Substitutions in a nanobody designed against Nostoc asl1434

The target was the UPF0437 protein asl1434 from Nostoc sp.

Target sequence: MQVEETSIEEIQTKIKRLNSKAGQMKMDLHDLAEGLPTDYTQLMDVAAATYEIYRQLDELKQELKKLENAK

Starting nanobody, numbered sequentially rather than by an antibody scheme: QVQLQESGGGLVQPGGSLRLSCAASGFKLRYADMSWVRQAPGEGREWVSGISFDGSKIDYADSVKGRFTIARDNVKNTLYLLMDSLKSDDTAVYYCAKGKSVSEDIPSAIFDSWGQGTQVTVSS

Predicted starting complex, target first:
């Protein structure tokens, strides 16, 4: 019981941190798009980094759902 | 163009320390996964350490755990490898590599770019 609540709180904290990183990456994508064609060679790097943050968010949200359902 | 320039290698006695640097240009480290890879004479390339683009994941090969530290400076766009307690087995050319983060496996096709390498020689 108490251990499960601590794990849920830890996952929720990671989700909040990743949501903040995702917001920063959205700003970076927007700035890159506004400046195209300037720095078009950064497109793949910025996209891959953004994709990875959302992939991790998806995993954490699925893990959180599993822990909440196992109560 | 992506360019990686390693430096800081040299001749050192067993138990000694070295700090390797990798200056990156043509891309920003803050968006790229990075690795150190080494190659001893007559051997294949061995992955040494990697760091994810946001620094949230850092890994080391078992052979260097506790002795080596990977770090980076996003302002200087420079990757580092701090090497302590060096052994003769650490003698190799050390390369900085840009590419997707991979677990313990290093197929050469995964890394997009490599530097020229810096020689580290550990001998008494």
């Amino acid at each position: 019981m108490q251990v499960e609540e601590t794990s849920i709180e830890e996952i929720q904290t990671k989700i909040k941190r990743l949501n903040s990183k995702a917001g920063q990456m959205k700003m970076d994508l927007h700035d890159l798009a506004e400046g195209l064609p300037t720095d078009y060679t950064q497109l793949m790097d910025v996209a891959a980094a953004t994709y990875e943050i959302y992939r991790q968010l998806d995993e954490l949200k699925q893990e959180l759902k599993k822990l909440e359902n196992a109560k | 163009q992506v360019q990686l320039q390693e430096s800081g290698g040299g001749l050192v006695q067993p138990g000694g320390s070295l700090r390797l640097s990798c200056a990156a240009s043509g891309f920003k480290l803050r968006y790229a996964d990075m690795s150190w890879v080494r190659q001893a004479p007559g051997e294949g390339r061995e992955w040494v350490s990697g760091i994810s683009f946001d620094g949230s994941k850092i890994d080391y090969a078992d052979s260097v755990k506790g002795r080596f530290t990977i770090a980076r400076d996003n302002v200087k766009n420079t990757l580092y490898l701090l090497m302590d307690s060096l052994k003769s087995d650490d003698t190799a050319v050390y390369y900085c590599a840009k590419g997707k983060s991979v677990s313990e496996d290093i197929p050469s096709a995964i890394f997009d770019s490599w530097g020229q390498g810096t020689q580290v020689t550990v001998s008494s």

All structures and binding outcomes described here were computed, not measured.

The first variant, K28H+F53G+S56D, ranked lower than the starting nanobody and could not be placed reliably on the target. Binder F53, in CDR2, had rested against the helical target residues A49, E52 and I53, whereas K28 and S56 had only grazed target Q42 and K21, respectively. Removing the aromatic ring was plausibly the main cost, although it was not tested alone.

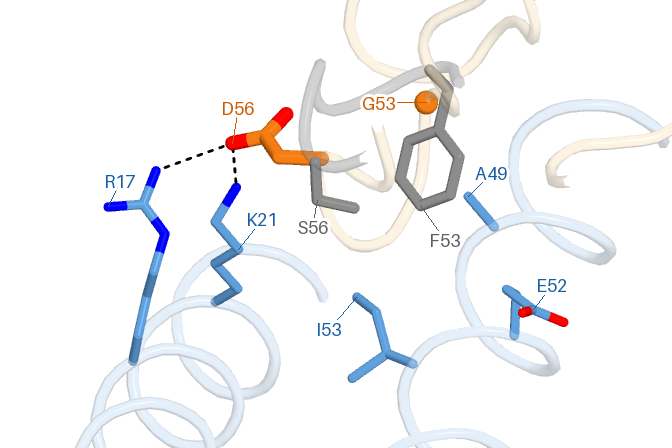
F53G and S56D with target R17, K21, A49, E52 and I53; close-ups show old side chains in gray, new ones in orange and target residues in blue. Here and below, any dashes link polar atoms that lie close in one sampled model; the discussion ignores those that don't recur across predictions.

Y31N+F53L+D54E also underperformed the start in silico, with no dependable binding mode. In CDR1, binder Y31 had packed against target M25, D28, D45 and V46 and hydrogen-bonded to D28, while binder D54 had formed a salt bridge with target K21. Smaller side chains at 31 and 53 probably covered less surface, and the longer glutamate may have misplaced its charge.

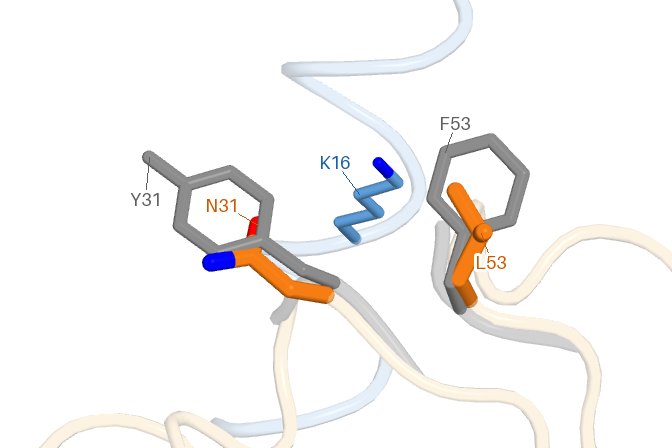
Y31N and F53L with target K16, the previous binder superposed on the new pose.

S56D+K57Y+S103G ranked higher and became the current lead. Where serine had only brushed target K21, binder D56 formed salt bridges with target R17 and K21. Binder Y57 gained packing and a hydrogen bond with target Q56, while position 103 remained without stable contact. A second CDR2 carboxylate likely suited the two basic residues, which lay one helical turn apart, though the tyrosine may also have contributed.

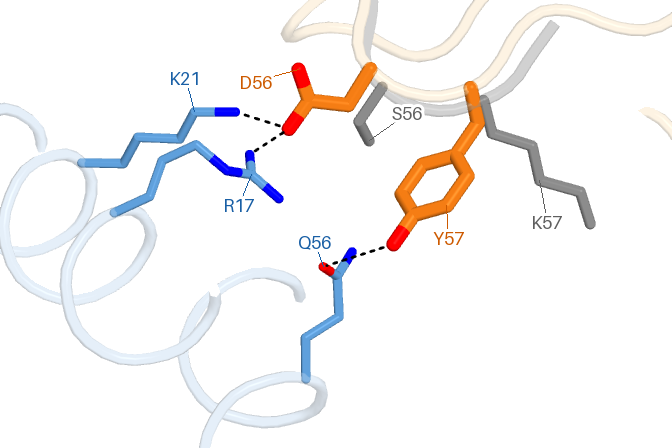
S56D and K57Y with target R17, K21 and Q56.

With D56A+G99I+I106V, predicted binding was much weaker than for the current lead, and no reliable complex emerged. Alanine could not sustain the salt bridges to target R17 and K21. Neither CDR3 position had made lasting contact, but a bulky isoleucine in place of binder G99 may have strained that loop.

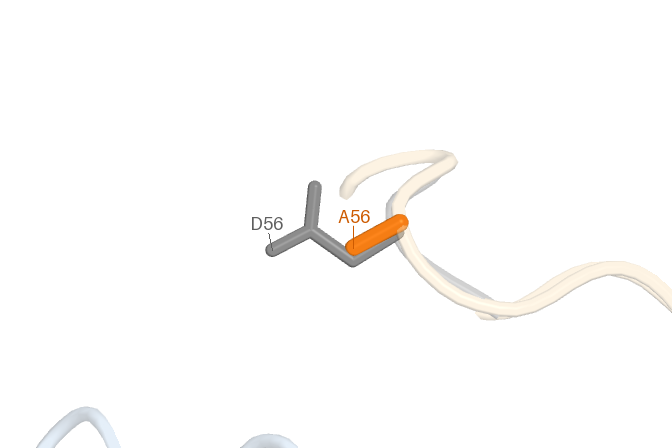
D56A, with the previous binder superposed on the new pose.

D33N+F111Y+D112S ranked slightly higher and was carried forward. None of these binder positions engaged the target steadily before or after. Elsewhere, binder V102 settled against target A48 and E52, and binder Y57 lost its contacts with target Q56. The effect was presumably indirect, perhaps through a shift in CDR3 or the removal of two negative charges.

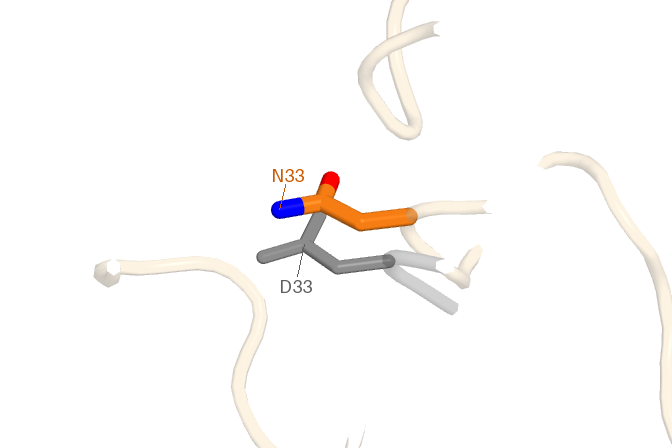
D33N in the binder's CDR1.

Y31H+D56Q+V102M was predicted to diminish binding greatly, and its placement was uncertain. All three binder positions had been in contact. Histidine offered a smaller ring to the patch around target M25 and V46, glutamine lacked the charge that complemented target R17 and K21, and methionine lengthened the side chain beside target A48. Any of these could have contributed.

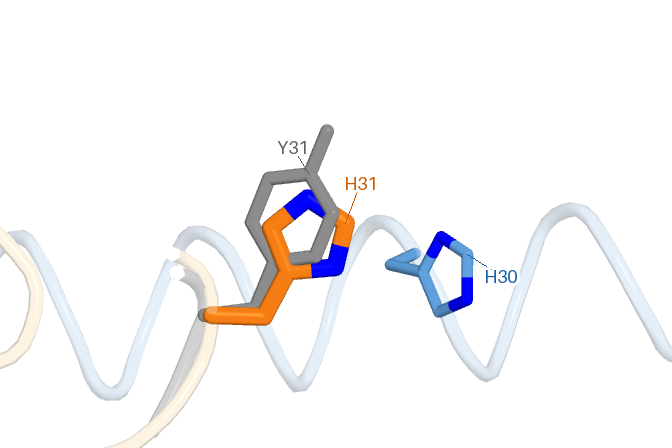
Y31H with target H30, the previous binder superposed on the new pose.

D56G+K100A+D105R ranked far lower than the current lead and yielded no trustworthy pose. Of the three binder residues, only D56 had held steady contacts, so losing its salt bridges was the most direct explanation. The charge changes in CDR3 may have added to the cost.

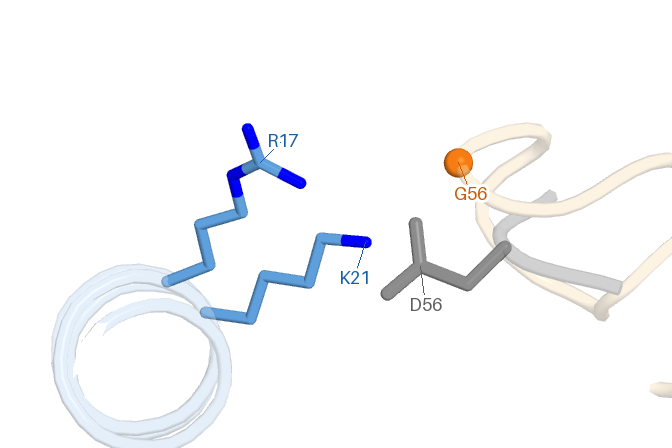
D56G with target R17 and K21.

Predicted binding was also far weaker for Y31W+D56S+V102L, which lacked a well-defined pose. Tryptophan kept binder position 31 aromatic but was bulkier and had no hydroxyl to offer target D28. Serine removed the charge facing target R17 and K21, and leucine enlarged the side chain beside target A48 and E52. These effects could not be separated.

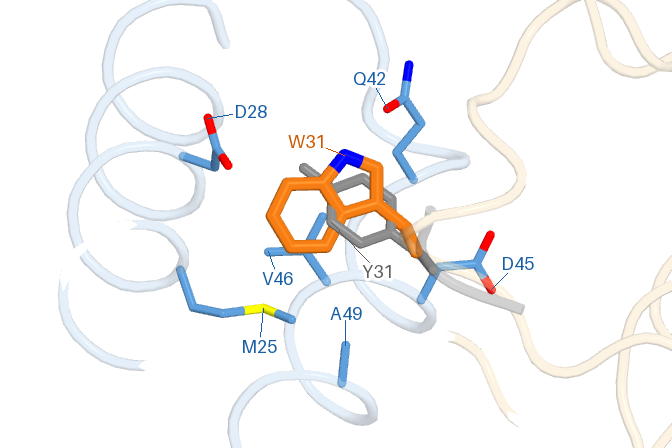
Y31W with target M25, D28, Q42, D45, V46 and A49.

K28T+D56G+S101T underperformed by a wide margin in silico and could not be positioned with confidence. Binder K28 had only skimmed target Q42, and binder S101 had no regular partner, again suggesting that the missing D56 carboxylate mattered. Glycine may also have loosened CDR2.

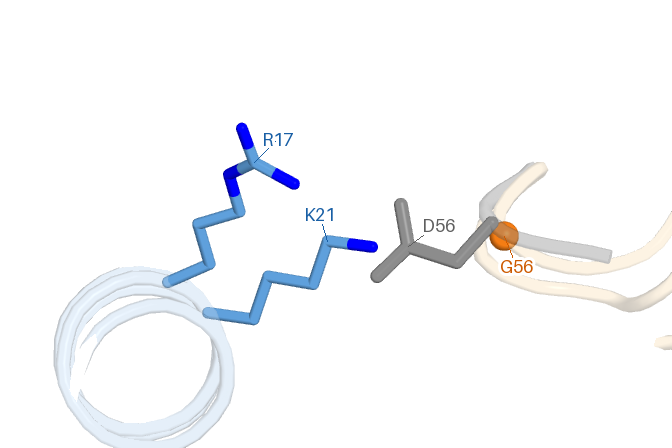
D56G with target R17 and K21.

D56A+E104P+I110E ranked lower. Binder A56 scarcely reached target R17 and K21, so both salt bridges were gone. Positions 104 and 110 still made no stable contact, but binder V102 left target A48 and E52. A new backbone hydrogen bond from binder G26 to target Q42, and the return of binder Y57 to target Q56, apparently did not compensate.

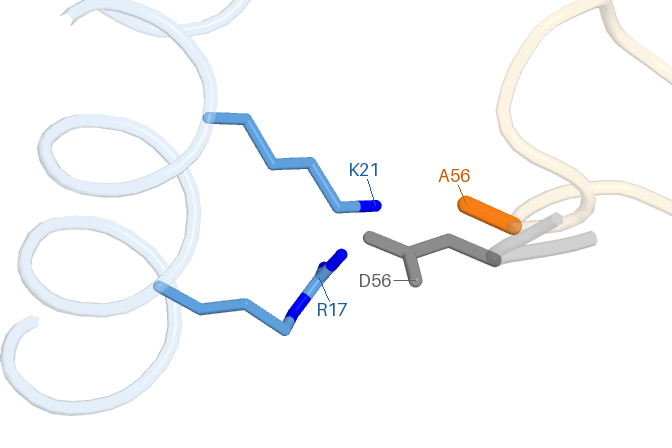
D56A with target R17 and K21.

For D56A+Y57S+A109V, predicted binding was weaker. Alanine again reduced the salt bridges to glancing contacts, while binder positions 57 and 109 stayed disengaged. Packing was also lost between binder D54 and target K21, and between binder V102 and target A48 and E52, suggesting that the interface had loosened beyond the substituted sites.

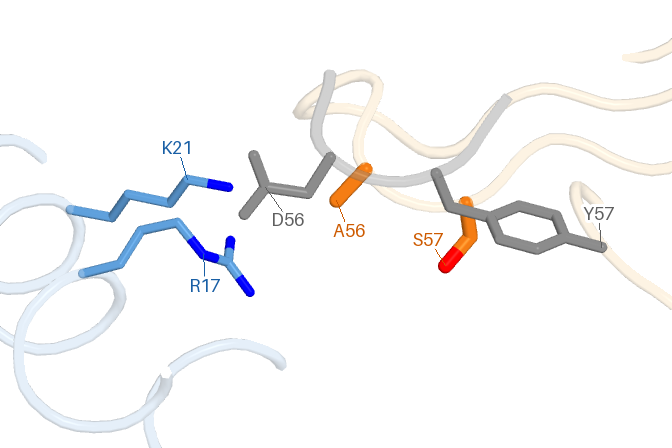
D56A and Y57S with target R17 and K21.

K28L+Y31K+F53Y ranked much lower, with no credible model of the complex. Binder position 28 had been peripheral, but lysine at 31 replaced a broad ring with a flexible, charged chain, probably a poor match for target M25 and V46. The hydroxyl added at binder position 53 may also have fitted badly against target A49 and I53.

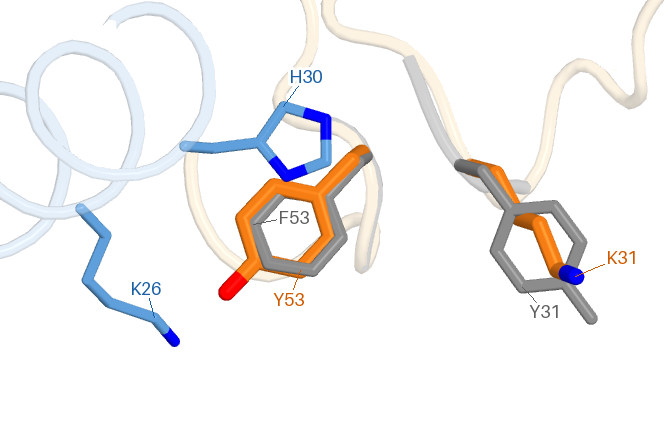
Y31K and F53Y with target K26 and H30, the previous binder superposed on the new pose.

L29F+D56G+K100A was predicted to diminish binding sharply and left the binding mode unresolved. Binder L29 and K100 had made no persistent contact. As in the other glycine variants at 56, the loss of charge pairing with target R17 and K21 was a likely cause, though the larger F29 might have disturbed CDR1.

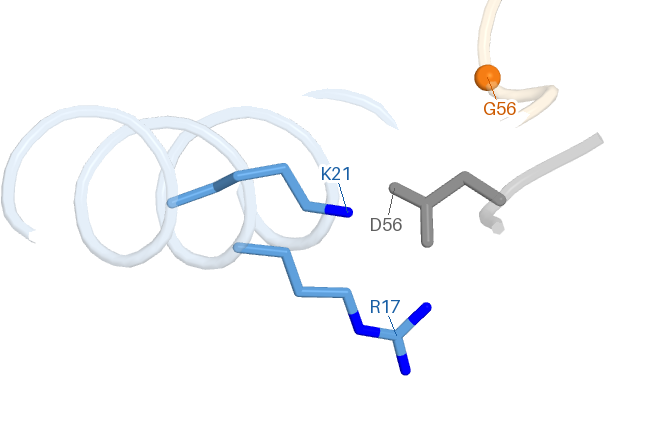
D56G with target R17 and K21.

E104T+A109V+I110E outperformed the current lead in silico and replaced it. Binder T104 packed against target Q56, whereas the glutamate had lacked a steady partner; positions 109 and 110 remained out of contact. A short, neutral side chain may have sat more easily on a helix that also carried target E52. A109V and I110E had each appeared in lower-ranking variants, but alongside D56A, so their own contributions remained unknown.

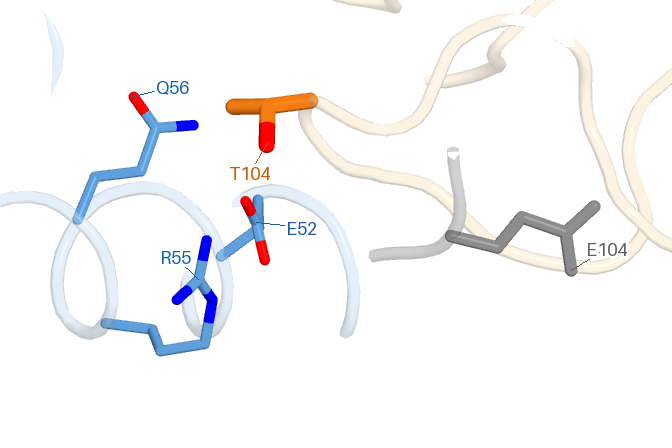
E104T with target E52, R55 and Q56, the previous binder superposed on the new pose.

S52T+I106V+P107S was predicted to boost binding and became the current lead. None of these binder residues touched the target consistently in either model, so contacts did not explain the gain. A change in the shape or flexibility of CDR2 or CDR3 was one possibility.

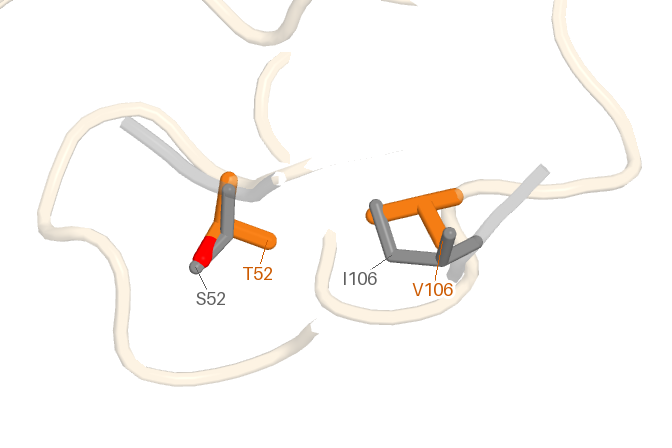
S52T and I106V in the binder.

R30Y+D56E+V102F ranked lower. Binder R30 had formed a salt bridge with target D28, which the tyrosine only grazed. Binder E56 preserved both bridges to target R17 and K21 and packed against K21, while binder F102 lay against target D45, A48 and A49 instead of A48 and E52. The lost ion pair at 30 was a plausible cause, although the larger side chains at 56 and 102 could not be excluded.

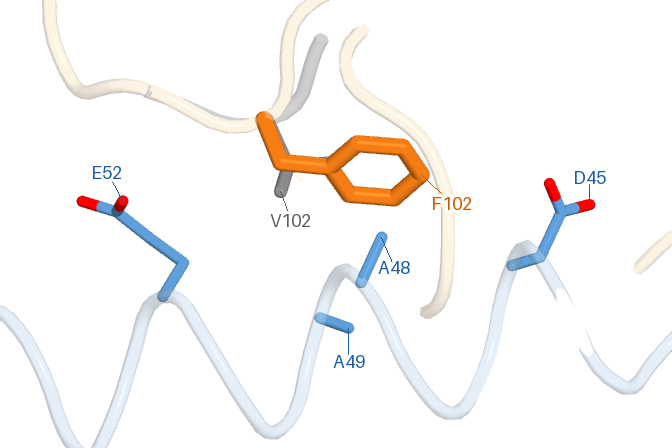
V102F with target D45, A48, A49 and E52.

F27H+K98R+V102Y underperformed in silico despite several new contacts. Binder H27 hydrogen-bonded to target D45, which phenylalanine had hardly reached, and binder R98 kept the salt bridge to that residue. Binder Y102 added target A49 to the valine's partners. In CDR2, D54 gained a backbone hydrogen bond to target K21, Y57 met target K14, and D56 exchanged its bridge to target R17 for one to K14. Binder Y31 also lost its packing against target D28. The larger side chains may have nudged the nanobody into a less favorable position.

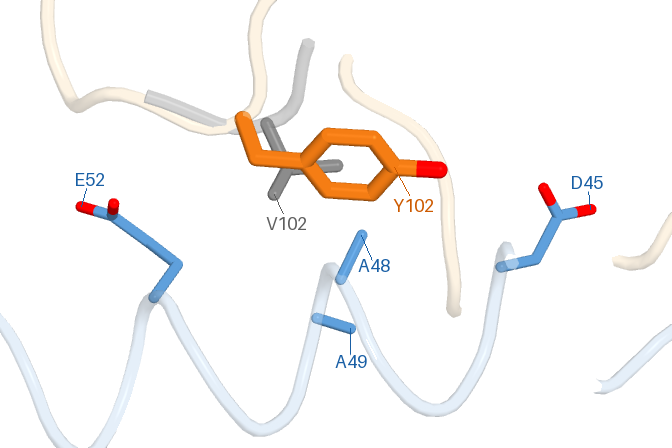
V102Y with target D45, A48, A49 and E52.

T52S+G99D+S108G left predicted binding essentially unchanged, and the current lead was retained. None of the three binder positions made stable contact before or after. Because this variant reversed S52T, threonine at 52 appeared dispensable, at least in this combination.

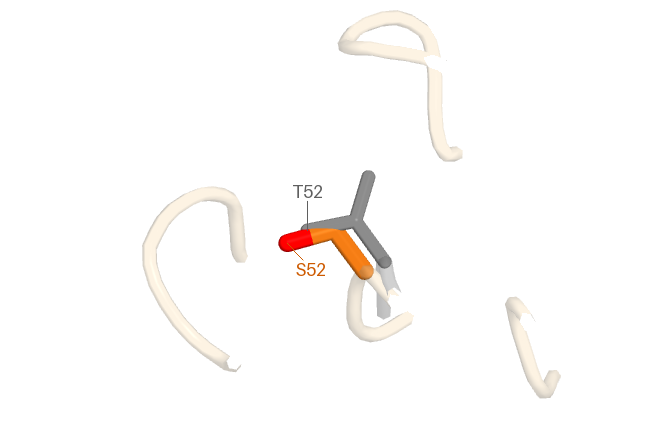
T52S in the binder's CDR2.

The best design overall combined S56D+K57Y+S103G, D33N+F111Y+D112S, E104T+A109V+I110E and S52T+I106V+P107S. It ranked far higher than the starting nanobody, and its interface was predicted with moderate confidence.

Final sequence: QVQLQESGGGLVQPGGSLRLSCAASGFKLRYANMSWVRQAPGEGREWVSGITFDGDYIDYADSVKGRFTIARDNVKNTLYLLMDSLKSDDTAVYYCAKGKSVGTDVSSVEYSSWGQGTQVTVSS

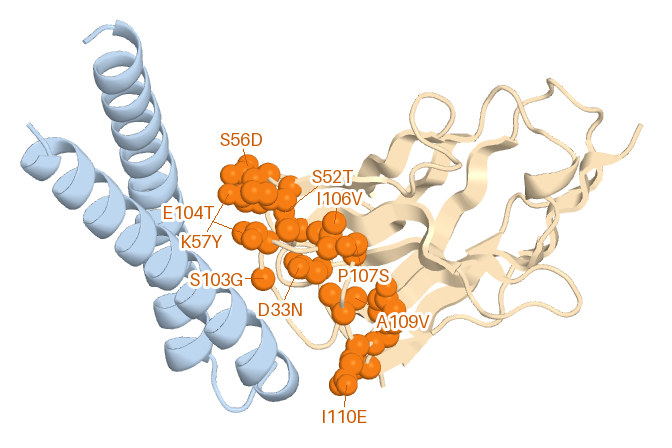
The final complex, with the target in pale blue, the binder in pale orange and side chains that differ from the start as orange spheres.

Against this helical surface, the predictions favored aromatic packing flanked by complementary charges. Binder Y31 covered target M25, D28, D45, V46 and A49 and hydrogen-bonded to D28, while binder F53 covered target A49, E52 and I53. The acidic binder residues D54 and D56 paired with target K21, and D56 also with R17; the basic binder residues R30 and K98 paired with target D28 and D45, respectively. Compact CDR3 side chains completed the interface, V102 against target A48 and E52 and T104 against target Q56.

The predictions disfavored variants that removed the negative charge at binder position 56, replaced R30, Y31 or F53, or enlarged V102, even when new contacts appeared. Since substitutions were always made in groups, these preferences were inferences, with the most repeated support for a carboxylate at 56.